# Editing a minibinder against SecA

The starting design is a 74-residue minibinder with four helices, modelled against the preprotein translocase subunit SecA from Symmachiella. The target sequence may represent just one domain of that protein. All structures and binding effects here are inferred by computation, and none has been measured.

Target sequence: MGLWDMLFGGGCPASVDVSGDHIWMSHAAKFHGIGRQLTETGDSAGVLLIAHFDETLAQLDAITAADHFNVPVHAILAQDLSTDIAIRWRMEQTATIDLIVADRHPLWSVDGELLQFAGELPCRCRVAYHQSLQDPLVKRFTGAWLEPMLEQMGMKADEAISSPLVSKRIKAMQKRIEAKAFGNHRAASATEWFELNFPES

Starting binder: MSEDEESERRFLFGMIGFANGNPELLERILDDFFGEDLDEDDREYIELIREVHRDPTEDSIERFDEFIREYISR

Predicted starting complex, target first:
């Protein structure tokens, strides 16, 4: 548990506005949705596209290379975040920066370090999380009923779920994983992370 | 109704519809989704879902919808 969680009881700083998770039907739909969101950030001073894993970062890099955007856009690993970006982008107290996070880390405490970073910036931050049904973390709280159910209710391939209750279930799973993980060895993907750090059987 | 309220409602009614009057299937879905370590809000959600599944009246659905609105506004 980080100092931030202890001080704010799992909340966030006043300068940081966190929306819930957008849960996309597929991996491809997730990155397409992120790309579309980037063309629609009219009041942002800049966007950080954040990944916890190299495979996610590679997809984000492809997005930034494929088009031109109305604002500065930078893809980066969460572990490489530094307040030096504030100097480079000339961030001021009245500016708003968007942090678009394209996966969640399996460990709640590691994921929470992102919000600490956001609170240390000299500007306002909006944080949005994107995941998919194909992400290993999301798969851990869903059963064989989920895909047939989504099909029956008419979910389209390019839709996302934005349920606060689903976000709560993801947090509960992250905390359970943290209680059982035996390390945090660096991995290129969430799948590899579980292989290296979590007692699967 | 906000976009989050609509999305949450749609997701939960998806569970109810998929269970289609089968309480044993509903319980398996709820166990998978909610898991263990339930807090007070989780328990109330579960009871309201059970109620709507068992008896989908204007009354049970309105109590369900009111809880969603209250939960999201927290």
């Amino acid at each position: 548990m980080g100092l931030w969680d202890m001080l704010f009881g799992g909340g966030c700083p006043a300068s940081v506005d966190v929306s819930g998770d957008h849960i996309w039907m597929s991996h491809a739909a997730k990155f397409h949705g992120i790309g579309r969101q980037l063309t629609e950030t009219g009041d942002s001073a800049g966007v950080l596209l954040i990944a916890h894993f190299d495979e996610t970062l590679a997809q984000l890099d492809a997005i930034t290379a494929a088009d031109h955007f109305n604002v500065p856009v930078h893809a980066i690993l969460a572990q490489d975040l530094s307040t030096d970006i504030a100097i480079r982008w000339r961030m001021e107290q009245t500016a708003t920066i968007d942090l678009i996070v394209a996966d969640r880390h399996p460990l709640w405490s590691v994921d929470g370090e992102l919000l600490q970073f956001a609170g240390e910036l000299p500007c306002r931050c909006r944080v949005a999380y994107h995941q998919s049904l194909q992400d290993p973390l999301v798969k851990r709280f869903t059963g064989a009923w989920l895909e047939p159910m989504l099909e029956q209710m008419g979910m389209k391939a390019d839709e996302a779920i934005s349920s606060p209750l689903v976000s709560k279930r993801i947090k509960a799973m992250q905390k359970r994983i943290e209680a059982k993980a035996f390390g945090n060895h660096r991995a290129a993907s969430a799948t590899e992370w579980f292989e290296l750090n979590f007692p699967e059987s | 109704m906000s976009e989050d309220e609509e999305s949450e409602r749609r997701f939960l009614f998806g569970m109810i519809g998929f269970a289609n009057g089968n309480p044993e299937l509903l319980e398996r879905i709820l166990d998978d989704f909610f898991g263990e370590d339930l807090d007070e809000d989780d328990r109330e959600y579960i009871e309201l879902i059970r109620e709507v599944h068992r008896d989908p009246t204007e009354d049970s659905i309105e109590r369900f919808d009111e809880f969603i609105r209250e939960y999201i506004s927290r």

The binder's first two helices lay F11, M15, F18 and F33 across a hydrophobic surface that includes the target's W145, M149 and V166. Nearby, binder E8 hydrogen-bonds to target S163 and the backbone of L165, while binder D39 and D42 reach a basic patch formed by target K168 and R169.

Each mutant is compared with the template, meaning the best design so far. Throughout, residues numbered above 100 belong to the target, and the others to the binder.

## I29L+Y45K

I29 in helix 2 rests against W145, and Y45 in helix 3 against L165. What happens when they become leucine and lysine?

Predicted binding is much weaker. Both new residues keep their partners, but S7, E8 and F11 each lose some packing. Lysine may be a poor cover for the hydrophobic L165, although the effects of the two edits cannot be separated.

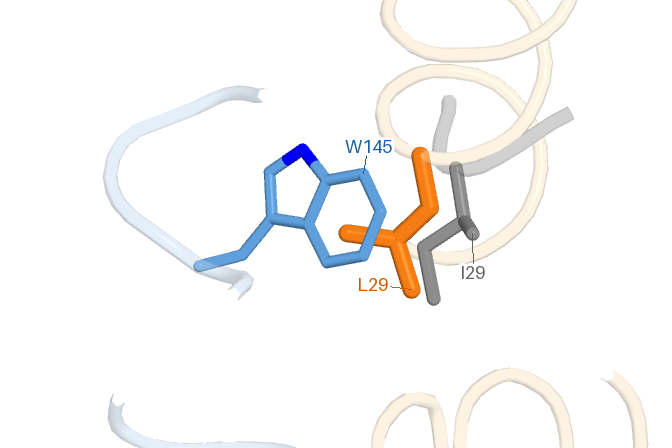
I29L beside target W145, with the old side chain in gray, the new one in orange and the target in blue. In every panel, a dashed line is a polar contact in that particular model; the discussion ignores those that don't recur across predictions.

## D39L

D39, in a binder loop, forms a salt bridge with K168. How does leucine fare in its place?

The edit is expected to reduce affinity. L39 packs against K168 and A172, and Y71 also reaches K168, but that lysine loses its salt bridges to both position 39 and D42. The added packing apparently does not repay the lost charge pairing.

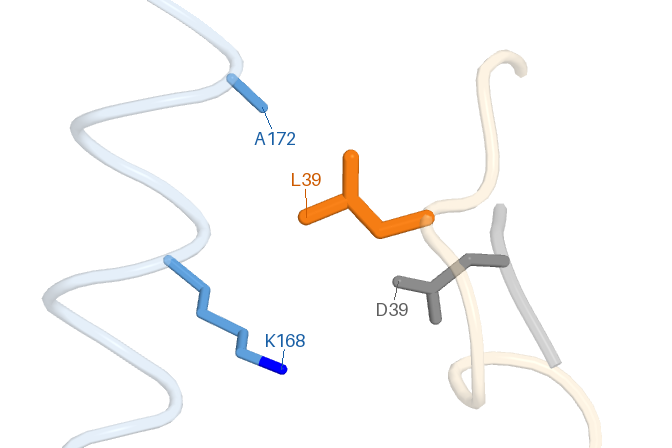
D39L with target K168 and A172.

## G17F+F34L

The backbone of G17 hydrogen-bonds to Q152. F34 lies against L165 and R169, and its backbone bonds to that arginine. What comes of adding a ring at 17 and removing one at 34?

The calculation strongly disfavors the pair. It finds no reliable placement for the binder, so there are no new contacts to read. Extra bulk at 17 or thinner packing at 34 could be responsible.

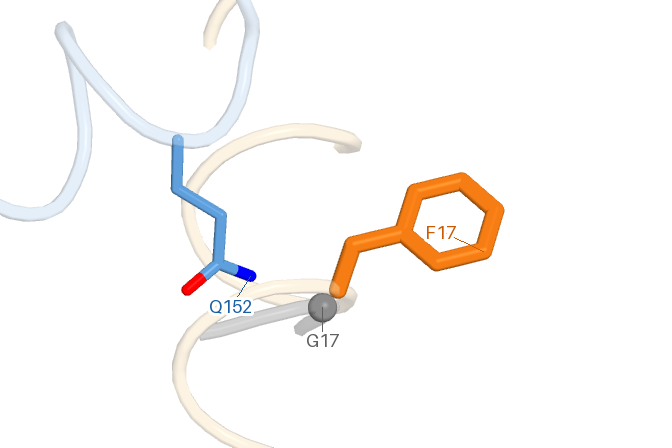
G17F laid onto the template's pose, near target Q152.

## R10S+G14L

In helix 1, R10 touches M153 and forms a salt bridge with E159, while G14 only grazes M149 and M153. What if the first shrinks to serine and the second grows to leucine?

This is predicted to be very damaging, and the binding geometry becomes uncertain. Serine cannot supply the salt bridge, and leucine may crowd the methionines. Either or both could matter.

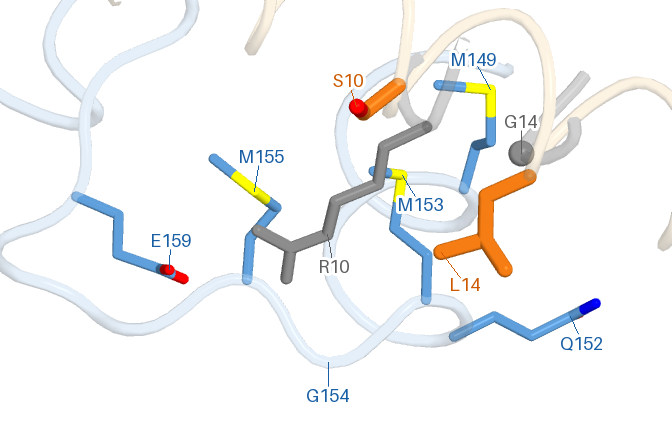
R10S+G14L laid onto the template's pose, with target M149, M153 and E159.

## F18R

F18 in helix 1 contacts W145, P148 and M149. Can arginine stand in for it?

The swap is predicted to be tolerated, but brings no gain and is not kept. R18 still touches P148 and M149 but leaves W145. The F11 contact with L146 and the G17 bond to Q152 also disappear. Arginine's long hydrocarbon stem probably does part of the ring's job.

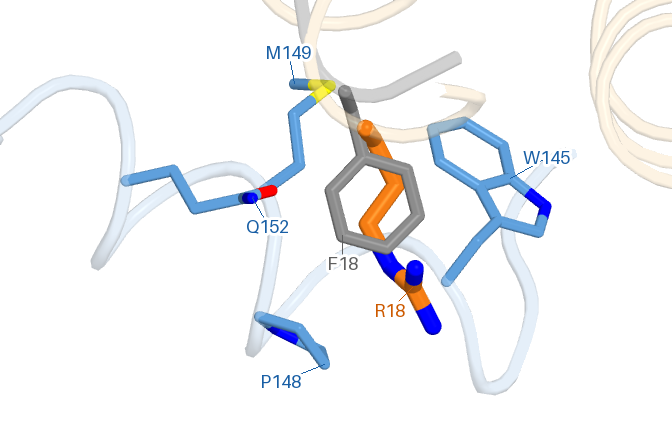
F18R with target W145, P148, M149 and Q152.

## G14A

G14 sits at the very edge of contact with M149 and M153. What does a single added methyl group do?

Predicted binding is weaker, even though A14 now packs against both methionines. The contacts alone do not explain this. One possibility is that glycine lets helix 1 sit closer to the target than a larger residue allows.

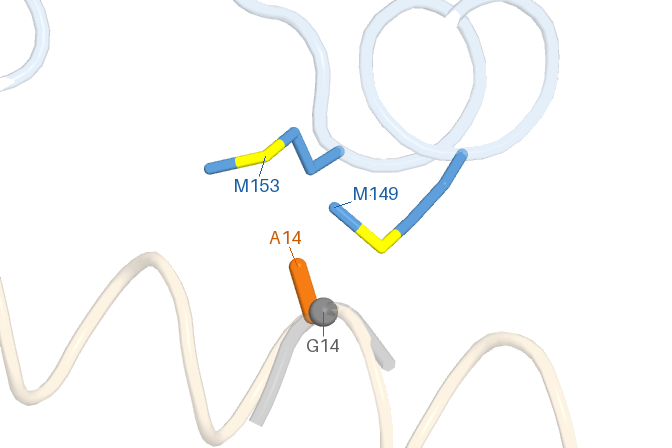
G14A with target M149 and M153.

## E8R

E8 lies along S163, P164 and L165, hydrogen-bonding to the serine and the leucine's backbone. How does the interface respond to arginine here?

The edit is expected to reduce affinity sharply, and no dependable model of the complex emerges. P164 and L165 begin a target helix, where exposed backbone NH groups welcome an acceptor. Glutamate probably caps that helix end, a role arginine's side chain cannot play.

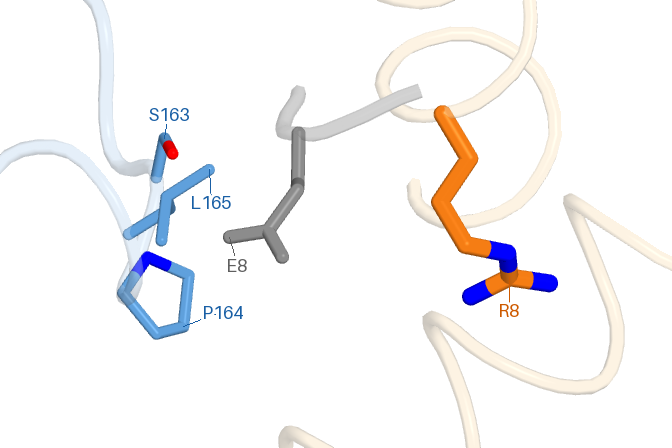
E8R laid onto the template's pose, with target S163, P164 and L165.

## G17D

G17 meets Q152 through a backbone hydrogen bond. Does an aspartate side chain make a difference?

It is predicted to be advantageous, and G17D joins the template. D17 makes the same backbone bond and adds no contact, so the cause is not evident. It may steady helix 1 by replacing a flexible glycine.

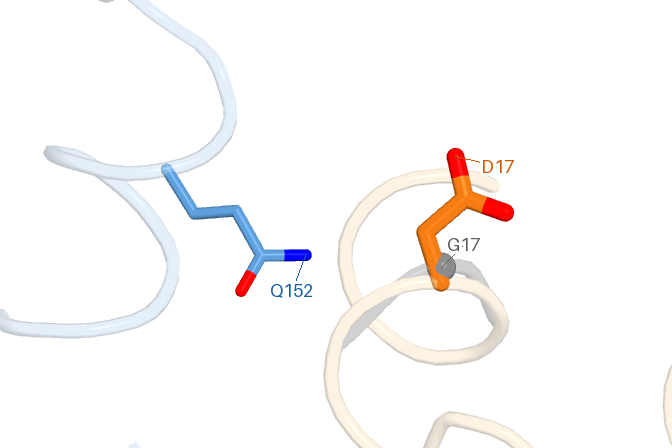
G17D with target Q152.

## F11Y+I29L

F11 nestles among L146, M149, I161 and V166, and I29 touches W145. What follows from tyrosine at 11 and leucine at 29?

The mutant is heavily disfavored by the calculation. Y11 trades V166 for L150. L29 stays on W145, which gains packing from L25 but loses it from M15 and D32. A hydroxyl in a greasy pocket could be costly, but I29L has now appeared in two mutants with much weaker predicted binding and may share the blame.

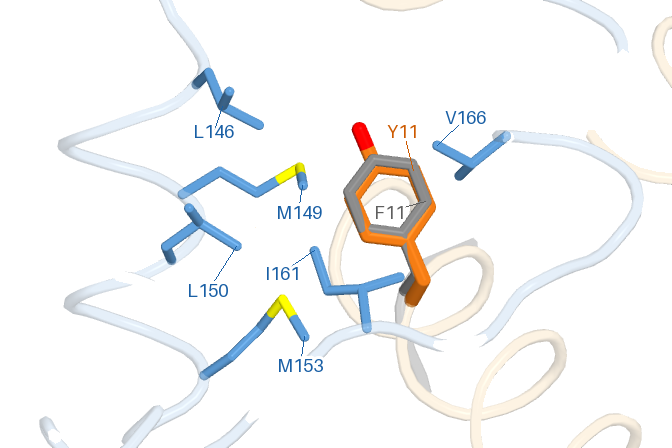
F11Y among target L146, M149, L150, I161 and V166.

## E47R+Y71F

E47 in helix 3 has no consistent contact with the target, while Y71 in helix 4 leans on P164 and L165. What is the effect of reversing the first one's charge and removing the second one's hydroxyl?

Together they are expected to enhance affinity, and both are carried forward. F71 keeps the old contacts and adds K168, while R47 still has no lasting partner on the target. The gain could come from better ring packing, from altered charge interactions within the binder, or from both.

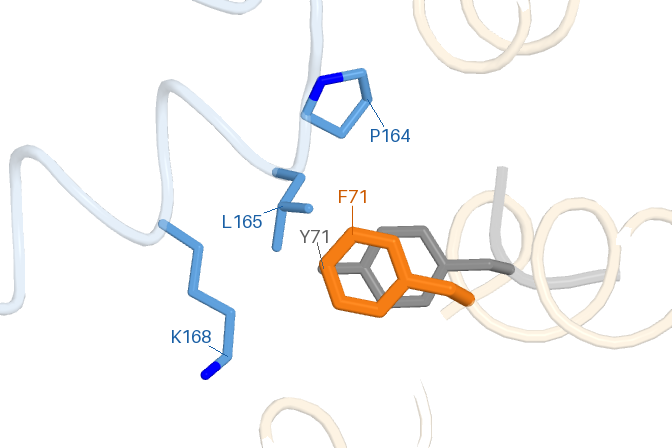
Y71F with target P164, L165 and K168.

## D4E+I72V

D4 in helix 1 and I72 in helix 4 both touch P164. What if one gains a carbon and the other loses one?

Predicted binding is stronger, so the template takes both edits. E4 and V72 remain on P164, and E8 picks up packing against S163 relative to the previous template. The binder may settle more comfortably around this helix end, though neither edit can be credited alone.

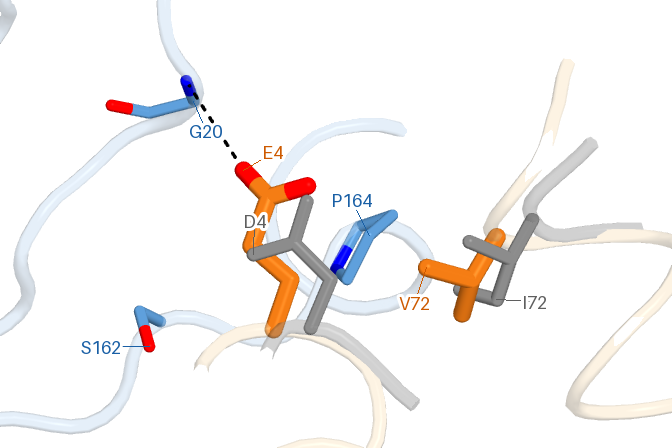
D4E+I72V with target S162 and P164.

## E8K+D39E

E8 hydrogen-bonds to S163 and the L165 backbone, and D39 pairs with K168. How do lysine at 8 and a longer acid at 39 compare?

The combination is predicted to be highly damaging. E39 preserves its salt bridge, and D41 adds another to K168. K8 still touches P164 and L165 but makes neither hydrogen bond, and R10 loses its bridge to E159. Given the result for E8R, the missing helix cap is the likelier cause.

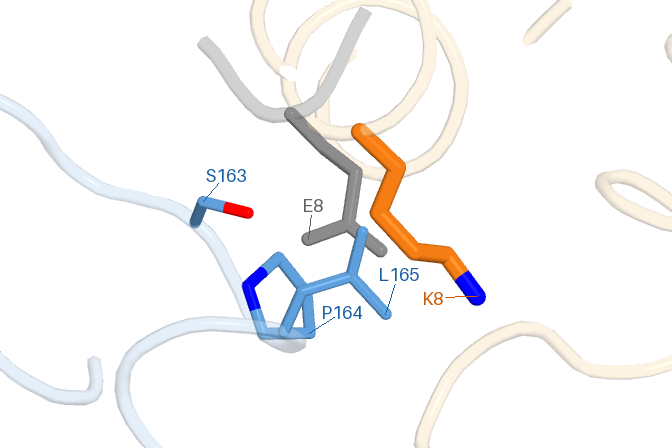
E8K with target S163, P164 and L165.

## F33Y+D42L

F33 is surrounded by F141, W145, L165, V166 and R169, and its backbone bonds to R169. D42 bridges to both K168 and R169. Where do tyrosine at 33 and leucine at 42 leave the design?

Predicted affinity falls steeply, and the binder cannot be placed with confidence. The hydroxyl may not suit the enclosed site at 33, and leucine cannot form the salt bridges at 42.

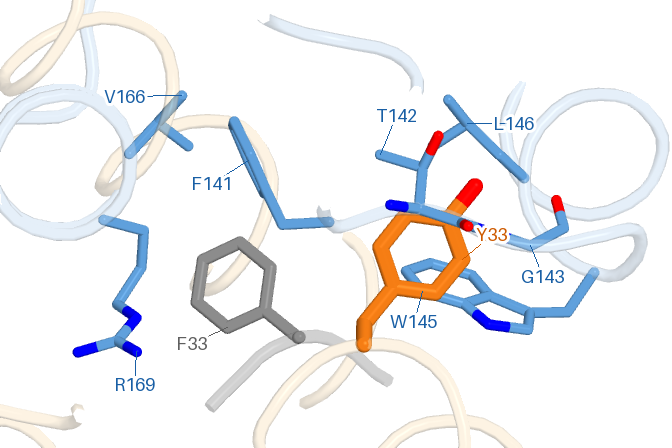
F33Y laid onto the template's pose, among target F141, W145, V166 and R169.

## E8R+F18M

E8 bonds to S163 and L165, while F18 covers W145, P148 and M149. What does arginine at 8 do when paired with methionine at 18?

The calculation strongly disfavors this mutant and leaves its docking unresolved. E8R alone did the same to an earlier template, so it could account for the result, and little can be concluded about M18.

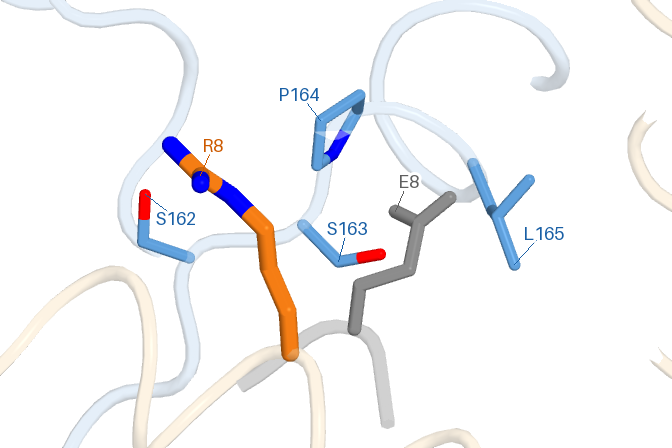
E8R with target S162, S163, P164 and L165.

## I29M

The branched side chain of I29 sits on W145. How does an unbranched methionine do?

Predicted binding is essentially unchanged, and the template keeps isoleucine. M29 still meets W145. Elsewhere, R10 bonds to the G154 backbone, F11 touches L146 and the E36 backbone bonds to R169, while D17 lets go of Q152. Methionine seems flexible enough to fill the same role.

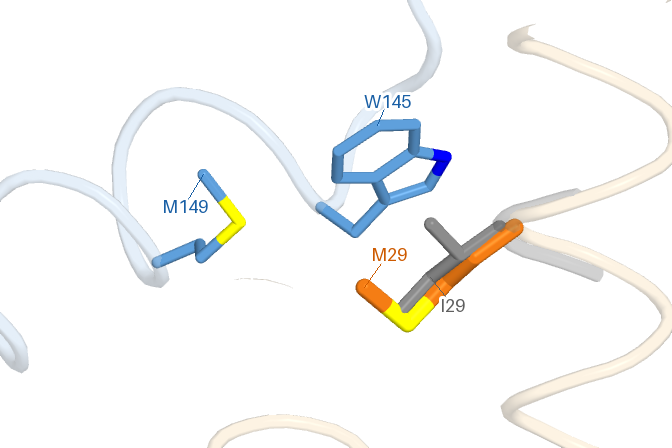
I29M with target W145 and M149.

## E8P+F33Y

E8 holds the helix end at S163 and L165, and F33 fills the hydrophobic site around F141, W145 and V166. What happens with proline and tyrosine in their places?

A large loss of affinity is expected, with no trustworthy bound arrangement. Proline cannot reproduce glutamate's hydrogen bonds and may distort helix 1. F33Y again comes with another edit, so its own cost is unknown.

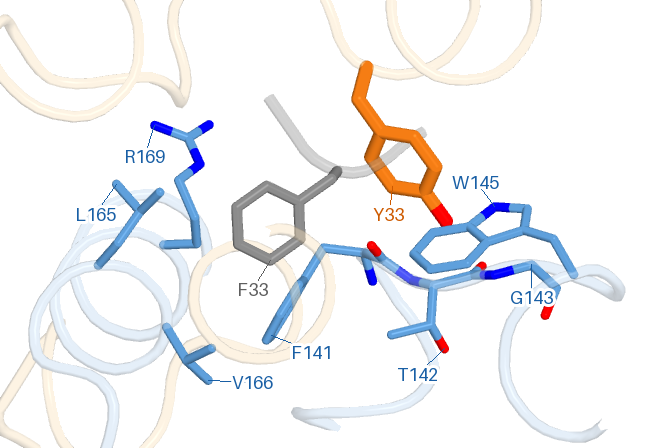
F33Y laid onto the template's pose, with target F141, W145, L165, V166 and R169.

## D32E+F71Y

D32 in helix 2 both touches W145 and hydrogen-bonds to it, and F71 contacts P164, L165 and K168. What if the acid is lengthened and the ring regains its hydroxyl?

The pair is predicted to be tolerated, scoring about level with the template, which stays as it is. E32 keeps the hydrogen bond but not the packing, and Y71 loses K168. Meanwhile, R10 gains a bond to the G154 backbone and F11 reaches L146. Either these shifts cancel, or the hydroxyl matters little and E47R contributed to the earlier gain.

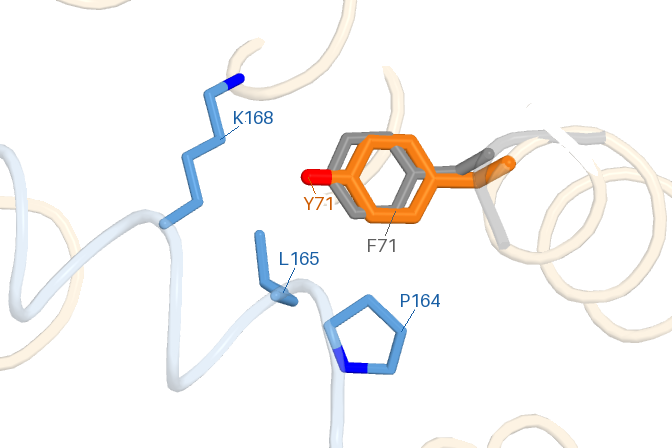
F71Y with target P164, L165 and K168.

## F18M+D42Y

F18 lies over W145, P148 and M149, and D42 pairs with K168 and R169. How do methionine at 18 and tyrosine at 42 fare?

Predicted binding is far weaker, and the model settles on no convincing complex. Since position 18 accepted arginine, losing the acid at 42 is the more plausible cause, although that edit is not tested alone.

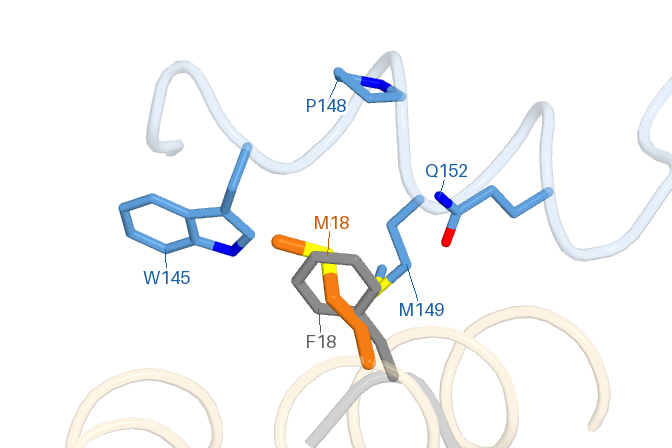
F18M with target W145, P148, M149 and Q152.

## The design with D4E+G17D+E47R+Y71F+I72V

The best design overall carries these five edits. Its predicted binding is much stronger than that of the start, and its interface is modelled with confidence.

Final binder: MSEEEESERRFLFGMIDFANGNPELLERILDDFFGEDLDEDDREYIRLIREVHRDPTEDSIERFDEFIREFVSR

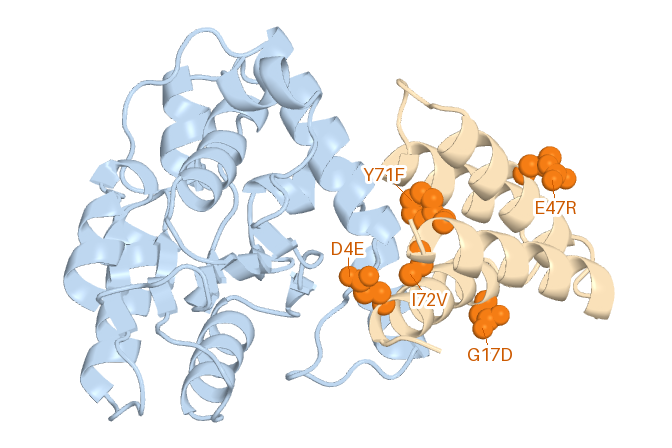
The final complex, with the target in pale blue, the binder in pale orange and side chains that differ from the start as orange spheres.

## What this target wants from a binder

The predictions favor glutamate at binder position 8, bonded to target S163 and the L165 backbone, and acids at 39 and 42 facing K168 and R169. The favored designs also keep F11 and F33 on the hydrophobic surface, F34 and Y45 on L165, and R10 beside E159. The evidence for those five residues, and for D42, comes only from paired edits.

There is more freedom elsewhere: arginine at 18, methionine at 29, and glutamate at 32 together with tyrosine at 71 are all predicted to be tolerated. The computed gains come from aspartate at 17 and from two pairs, R47 with F71 and E4 with V72, all of which leave the central contacts largely intact.

The calculations argue against a positive charge or proline at 8, against trading the acids at the basic patch for hydrophobic residues, and against enlarging G14. On this target, they favor preserving the polar anchors and the close fit over simply adding contacts.